The binder covers a mostly helical surface on a clathrin/coatomer adaptor adaptin-like N-terminal domain-containing protein from core chlorophytes. Hydrophobic side chains run along this surface, with charged groups beside them and a loop at one end.

Target sequence: MTEARNKPRGELAELSAQLQNLCTAGKRTEKELRNAKKDVFKKVINYMTLGMDMSGLFPMMTSCANLSSEDLVLKKMLYLYLTHYASQTPDLALLTINQLQKDCADHDPMIRGLALRSLCSLRVANFLEYVGLEASAGCVGSVVC

Starting binder, a three-helix minibinder of 81 residues: SLKFFKKNVKKFKKKQYKYIMKLAKEIGLSDKEAEDIFNEQMEEAKKKFRKFMEAKIKHAGKEDKKLLKSYLEILEDVLDN

Computed backbone of the complex, before any changes:
């Protein structure tokens, strides 16, 4: 509730509006649209790596990347975003897995390979979380996971 | 226990290798590409687990630090072999 208290609280809404604008047909060329999407995706990734919660953009990020079917760079950024938030809720995990499994059947072998890497990375992350909890449970002190 | 943990990591490594090799074949990637992906994953897993455990070790007491380091060493050793 109070996390939206600071002046930067409008950044999520602004980025959402930018993504929505990019997902609608406009007067821009296909090249200009792809470049604009990449610029917004880079901003989202930067905020995400700085610890800001960008998970609210999940549907818009997915929609925008899927409309640009030929862009490997945009897909790569999408996968970084999806796998980062996949562990937050079962719904986000399911959506991420569904997207990656779909792209494993993509026409482009480079996208198939990228999707496979991302899907396997998610499975590794889930395992590491599990065994990290096992290691912590063996401690006698006040170590908190 | 450390022994149970080691078994779990070995089991995961075997299952992940089989999964990667099977899926890569189904989607048209070569065995070499699949092997490269597996090796990349094992290296990434070691790196991520080390970061995760070092954060816990930083705040642990003396006895717990020793135990947590043992878990870290075991995982890294299993994934290296």
């Amino acid at each position: 509730m109070t996390e939206a208290r600071n002046k930067p609280r409008g950044e999520l809404a602004e980025l959402s509006a930018q993504l929505q604008n990019l997902c609608t047909a406009g007067k821009r060329t296909e090249k200009e649209l792809r470049n604009a999407k990449k610029d917004v995706f880079k901003k989202v990734i930067n905020y995400m790596t700085l610890g800001m919660d960008m998970s609210g953009l999940f549907p818009m990020m997915t929609s925008c990347a899927n409309l640009s079917s030929e862009d490997l760079v945009l897909k790569k950024m999408l996968y970084l975003y999806l796998t980062h938030y996949a562990s937050q809720t079962p719904d986000l995990a399911l959506l991420t897995i569904n997207q990656l499994q779909k792209d494993c059947a993509d026409h482009d072998p480079m996208i198939r390979g990228l999707a496979l890497r991302s899907l396997c990375s998610l499975r590794v992350a889930n395992f590491l979380e599990y065994v990290g909890l096992e290691a912590s449970a063996g401690c006698v002190g006040s170590v908190v996971c | 226990s450390l022994k149970f943990f080691k078994k779990n990591v070995k089991k995961f490594k075997k299952k992940q290798y089989k999964y990667i090799m099977k899926l890569a074949k189904e989607i048209g990637l070569s065995d070499k590409e699949a092997e490269d992906i597996f090796n990349e994953q094992m290296e990434e897993a070691k790196k991520k687990f080390r970061k995760f455990m070092e954060a816990k070790i930083k705040h642990a007491g003396k006895e717990d630090k020793k135990l947590l380091k043992s878990y870290l060493e075991i995982l890294e050793d299993v994934l290296d072999n």

All structures here are models, and every effect on binding is a computed estimate that no experiment has tested. Target residues at this site are numbered above 100, so lower numbers always belong to the binder. Each design is built on the best one so far, the reference, and compared with it.

## Position 41

Q41D improves predicted binding and becomes the reference. In helix 2, glutamine packs against the target's Cys120 and Val124, while the shorter aspartate keeps only Val124. Ile37 now reaches Cys120, Glu44 hydrogen-bonds to Ser121, and the Phe5 backbone bonds to Glu134. A smaller side chain may let its neighbours settle closer.

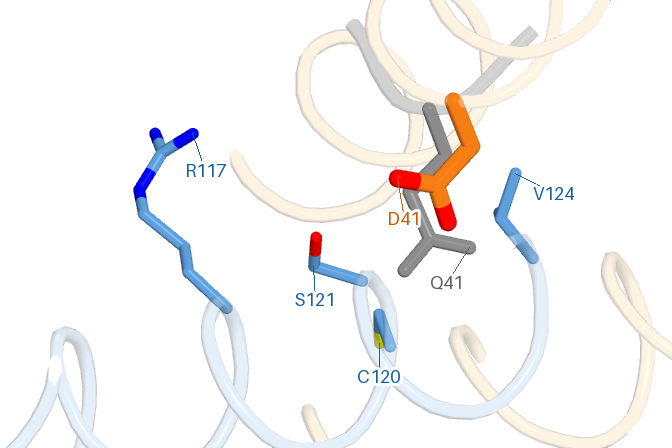
Q41D near Cys120 and Val124, with the old side chain gray, the new one orange and target residues blue. The close-ups each come from a single predicted structure, whose polar contacts are dashed; the text goes by what most predictions agree on, which may be fewer bonds.

## Positions 12 and 68

F12L+L68Y strongly underperforms in silico. In the reference, Phe12 of helix 1 rests on Val124 and Phe127, and Leu68 of helix 3 on Cys139. The mutant cannot be placed reliably, so either the lost ring or the added bulk could be responsible.

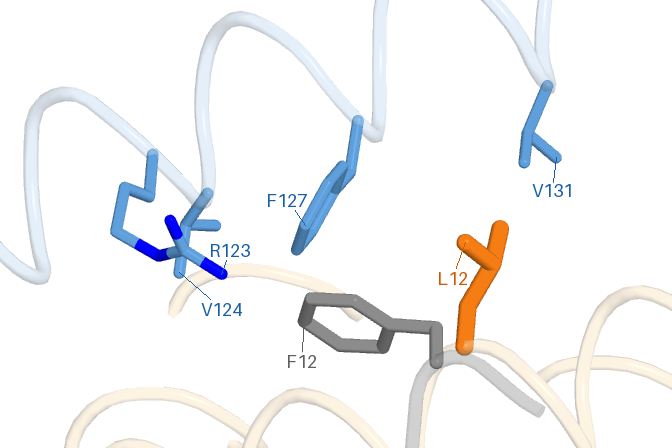
F12L beside the target's Val124 and Phe127.

## Positions 12 and 45

F12M+A45K is a far poorer predicted binder, with no trustworthy docking arrangement. Methionine removes the same ring, while lysine puts a long, charged chain where alanine grazes the hydrophobic Val124 and Leu128. Either could disrupt the packing.

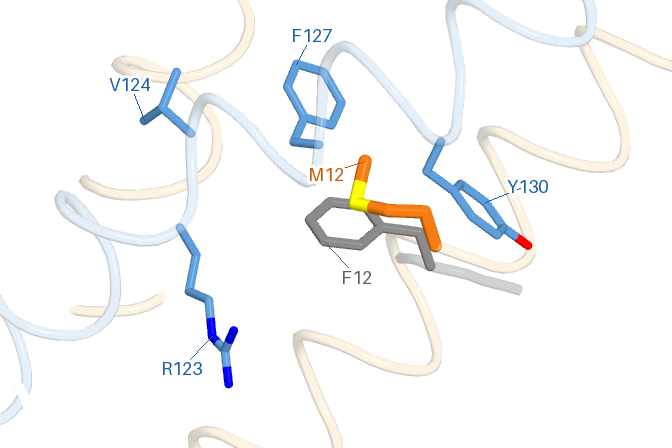
F12M with Val124 and Phe127 of the target.

## Positions 5 and 56

With F5Q+K56S, predicted binding is sharply reduced. Phe5 normally lies against Val131 and Glu134, while Lys56 touches Cys145 and hydrogen-bonds to the Val144 backbone. Small or polar replacements plausibly give up both holds, but the modelled complex is too uncertain to show this.

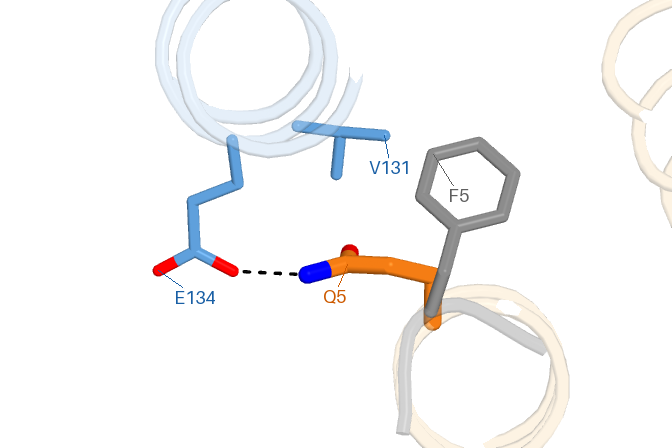
F5Q near the target's Val131 and Glu134.

## Positions 44 and 75

E44I+L75M leaves predicted binding essentially unchanged, and the reference stays. Isoleucine loses the glutamate's hydrogen bond to Ser121 and its packing on Val124. Met75 in helix 3 leans on Phe127, which leucine only brushes, so gain and loss may cancel.

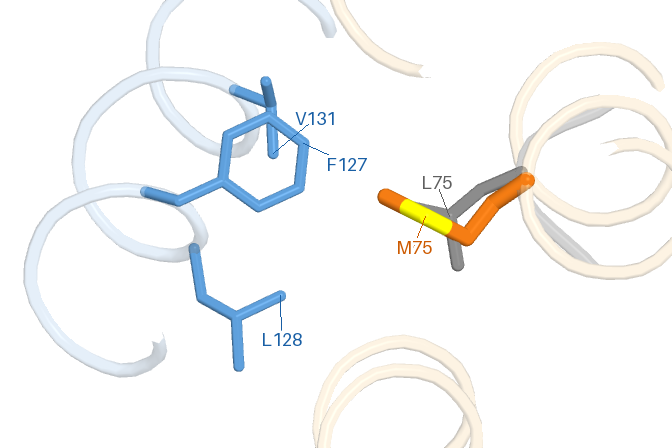
L75M alongside Phe127, Leu128 and Val131.

## Positions 40 and 68

E40K+L68V falls far behind in the prediction. Glu40 forms a salt bridge with the target's Arg117, and lysine replaces it with a like charge that finds no partner. Val68 also loses Cys139. Charge reversal is a plausible cause, though it is not tested alone.

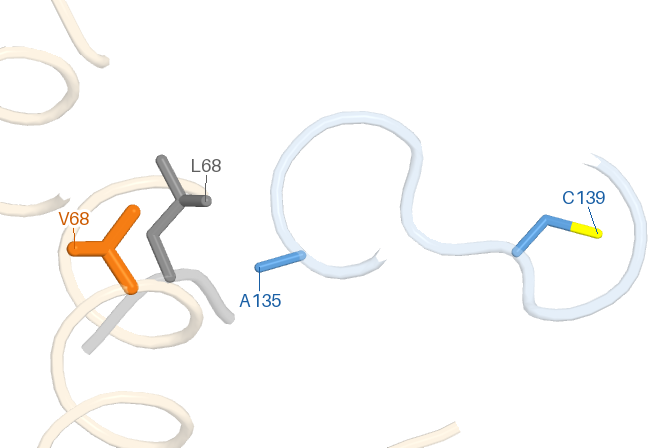
L68V near the target's Ala135 and Cys139.

## Positions 19 and 75

The modelled interaction gets weaker with Y19L+L75M. Tyr19 in helix 1 spans Cys120 and Arg123, whereas leucine retains only Arg123. Met75 makes just glancing contacts here. Since L75M also appears in a neutral design, the missing tyrosine is the likelier cause.

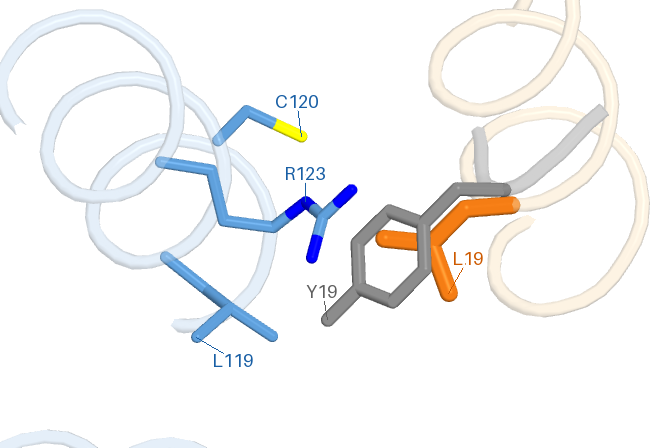
Y19L beside Leu119, Cys120 and Arg123.

## Positions 16 and 54

Q16M+E54L underperforms in silico. Gln16 in helix 1 hydrogen-bonds to Arg123 and the Cys120 backbone; methionine packs against both but cannot replace those bonds. Position 54 has no lasting target contact either way, which points toward the lost amide.

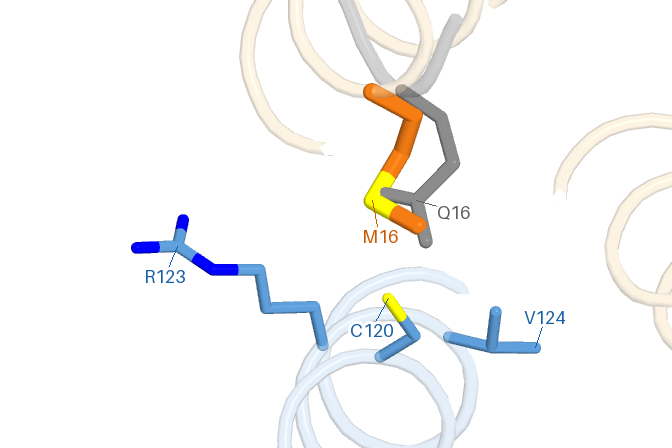
Q16M among Cys120, Arg123 and Val124.

## Positions 12 and 52

F12Y+F52M comes out ahead in the prediction, and both mutations enter the reference. Tyr12 keeps a ring on Phe127 but releases Val124. In helix 2, flexible Met52 packs on Leu128, whereas phenylalanine sits over Gly132. Elsewhere, Leu68 gains Ala135 while several contacts to Cys120 fade. Neither mutation can take the credit alone.

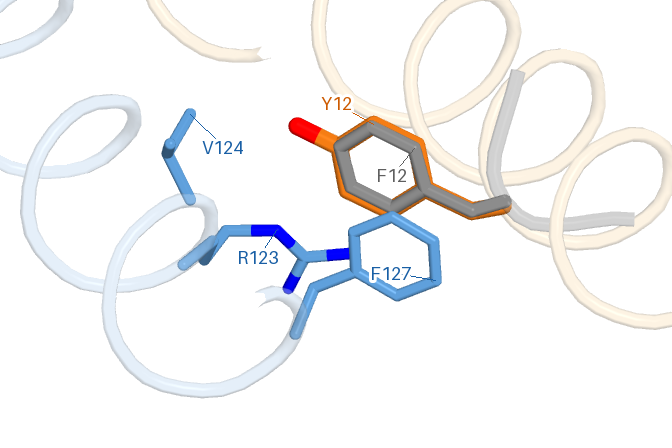
F12Y with the target's Val124 and Phe127.

## Positions 41 and 52

Predicted binding is reduced by D41E+M52Y. Glu41 presses on Val124, which aspartate only skims, and Tyr52 leaves Leu128 for Gly132. Helix 3 also loses some packing. Both positions grow back toward their starting size, suggesting that bulk is unhelpful at one or both.

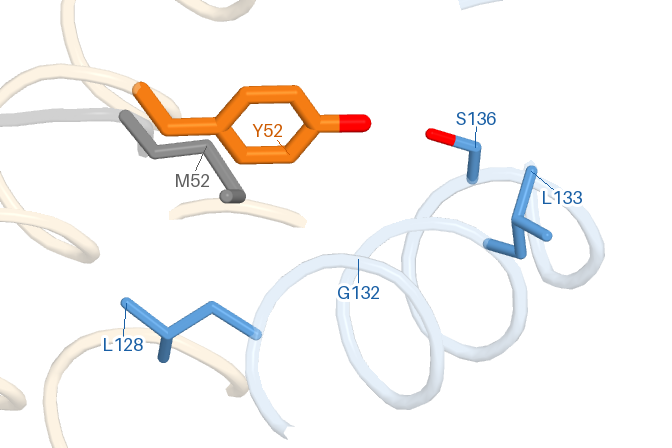
M52Y near the target's Leu128 and Gly132.

## Position 19

Y19I is a poorer predicted binder. Isoleucine hardly reaches Arg123, against which tyrosine packs, and the binder's Lys15 now sits near that arginine's like charge. Together with the leucine variant, this suggests that a broad ring suits the flat, charged end of arginine better than a branched aliphatic chain.

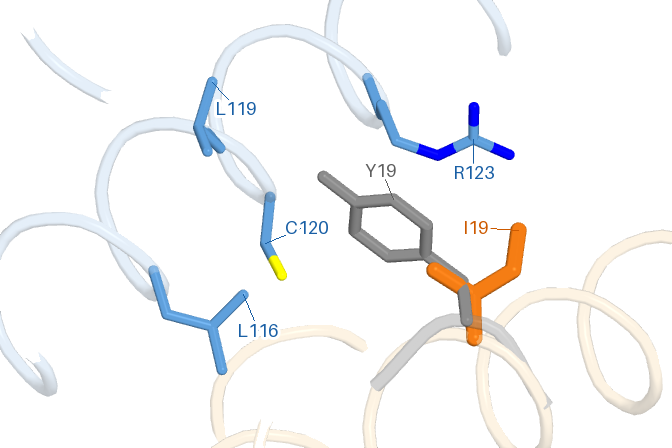
Y19I beside the target's Cys120 and Arg123.

## Position 29

L29V makes no real difference in silico and is not kept. In the loop after helix 1, leucine contacts Gly113, while valine contacts Arg112 and Leu116. With gains and losses elsewhere too, either hydrophobic residue seems adequate.

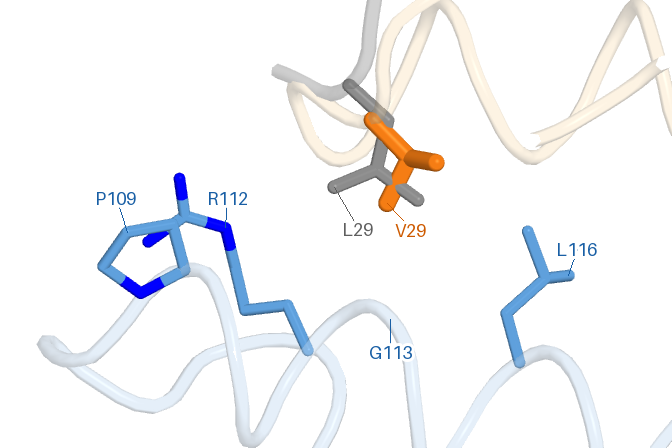
L29V among Arg112, Gly113 and Leu116.

## Positions 71 and 75

Y71I+L75F weakens the modelled interaction. Tyr71 rests on Ala135, but isoleucine moves to Val140; Phe75 packs more fully than leucine on Phe127 and Leu128. Meanwhile, Phe4 and Phe5 lose Glu134, so remodelling helix 3 may disturb helix 1.

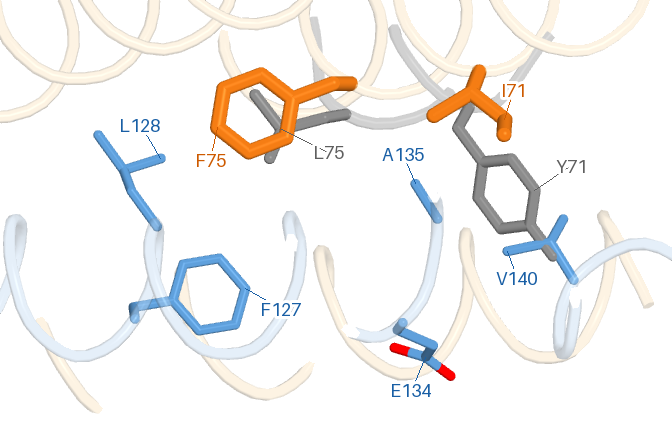
Y71I+L75F with Phe127, Leu128, Ala135 and Val140.

## Positions 64 and 68

Predicted binding is about the same with D64N+L68M, so the reference stands. Asp64 hydrogen-bonds to the backbone of Val140 and Gly141 in the target's loop, and Leu68 packs on Ala135 and Cys139. Neither replacement holds a stable contact, so these interactions may contribute little.

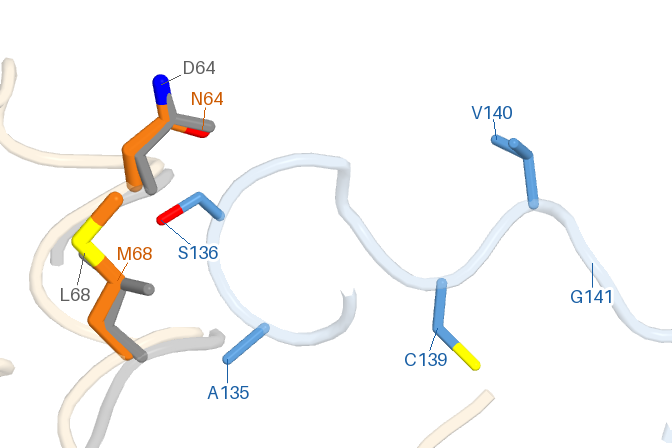
D64N+L68M near Ala135, Cys139, Val140 and Gly141.

## Positions 9 and 24

V9F+A24Y is a much poorer predicted binder. Both sites are in helix 1, where Val9 packs on Phe127 and Ala24 grazes Leu116. Large rings might crowd either spot, but there is no dependable model of the complex to confirm it.

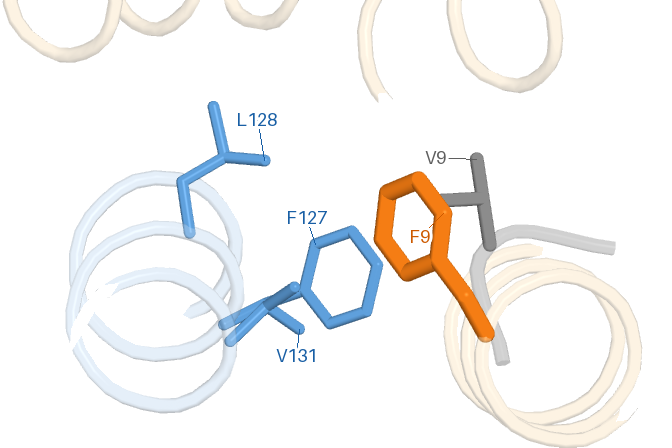
V9F beside Phe127, Leu128 and Val131.

## Positions 4 and 24

F4R+A24K comes out behind in the prediction. Phe4 packs on Glu134, yet arginine scarcely meets it and forms no salt bridge despite the opposite charge. Lys24 loses alanine's light touch on Leu116. The added charges apparently do not repay the lost packing.

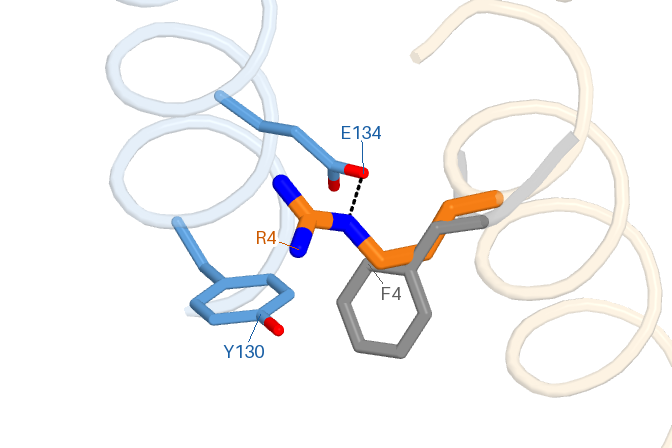
F4R near the target's Tyr130 and Glu134.

## Positions 23 and 41

L23M+D41A outperforms the reference in silico and replaces it. Met23 in helix 1 packs on Leu116 just as leucine does, and Ala41 only skims Val124. The contacts do not explain the gain. Alanine might help by favoring the helix and removing a charge beside a hydrophobic residue, though methionine could contribute too.

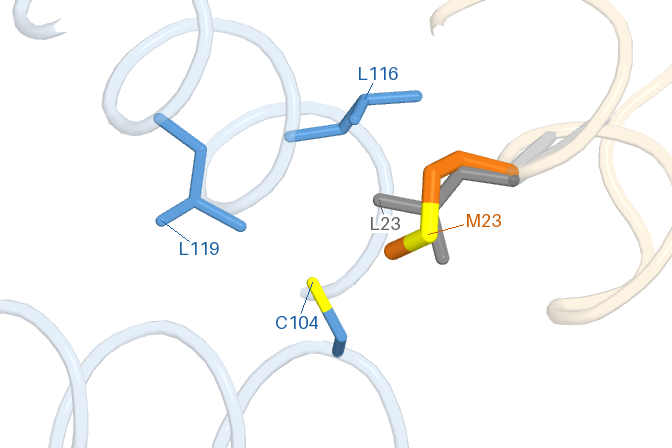
L23M with Cys104, Leu116 and Leu119.

## Position 16

Q16Y greatly reduces predicted binding. Tyrosine keeps the bond to the Cys120 backbone and adds packing on Cys120 and Val124, but loses glutamine's hydrogen bond to Arg123. Distant bonds from Phe5 and Asp64 also go. As with methionine, extra packing seems a poor substitute for the amide.

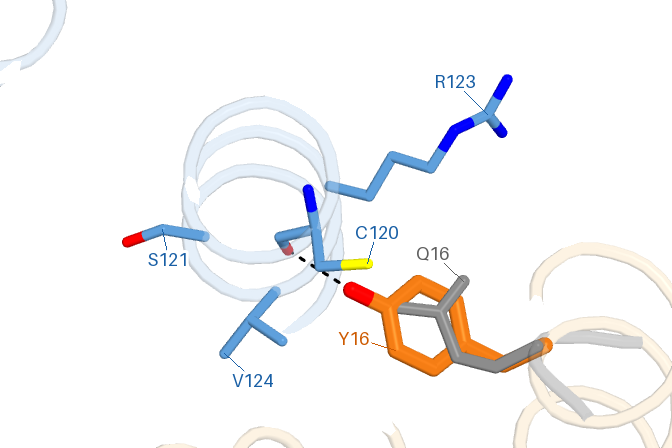
Q16Y among Cys120, Arg123 and Val124.

## Positions 48 and 52

The modelled interaction is weaker with K48Y+M52L. Tyr48 packs on Leu128 as lysine does, but Leu52 makes only faint contact with it. Branched leucine may lack methionine's reach, although the tyrosine could share the blame.

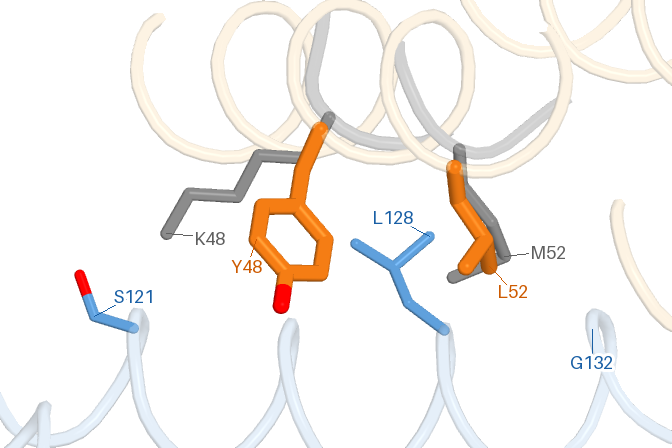
K48Y+M52L around Ser121, Leu128 and Gly132.

## What the target asks of a binder

The best design carries F12Y+L23M+Q41A+F52M. It is a far better predicted binder than the start, with a confidently modelled interface.

Final sequence: SLKFFKKNVKKYKKKQYKYIMKMAKEIGLSDKEAEDIFNEAMEEAKKKFRKMMEAKIKHAGKEDKKLLKSYLEILEDVLDN

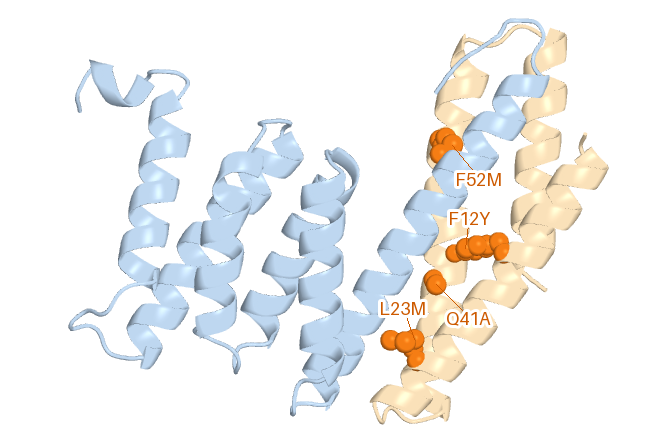
The final complex, with the target pale blue, the binder pale orange and side chains that differ from the start as orange spheres.

The predictions favor hydrophobic cover along the target's helices: Met23, Ile27 and Ile37 on Leu116, Val9 and an aromatic residue 12 on Phe127, Phe49 and Met52 on Leu128, Phe5 on Val131, and Tyr71 on Ala135. Around Arg123, they favor a hydrogen-bonding glutamine at 16 and a tyrosine ring at 19, the preferences best supported by single mutations. Position 41, facing Val124, does best when small, and an acidic residue at 40 complements Arg117. The binder's loop position 29 and the contacts from 64 and 68 look more forgiving.

The models argue against tyrosine or methionine at 16 and branched aliphatic chains at 19. More tentatively, because the evidence comes from paired mutations, they disfavor losing the ring at 5 or 12, a positive charge at 40, and enlarging 9, 24 or 45.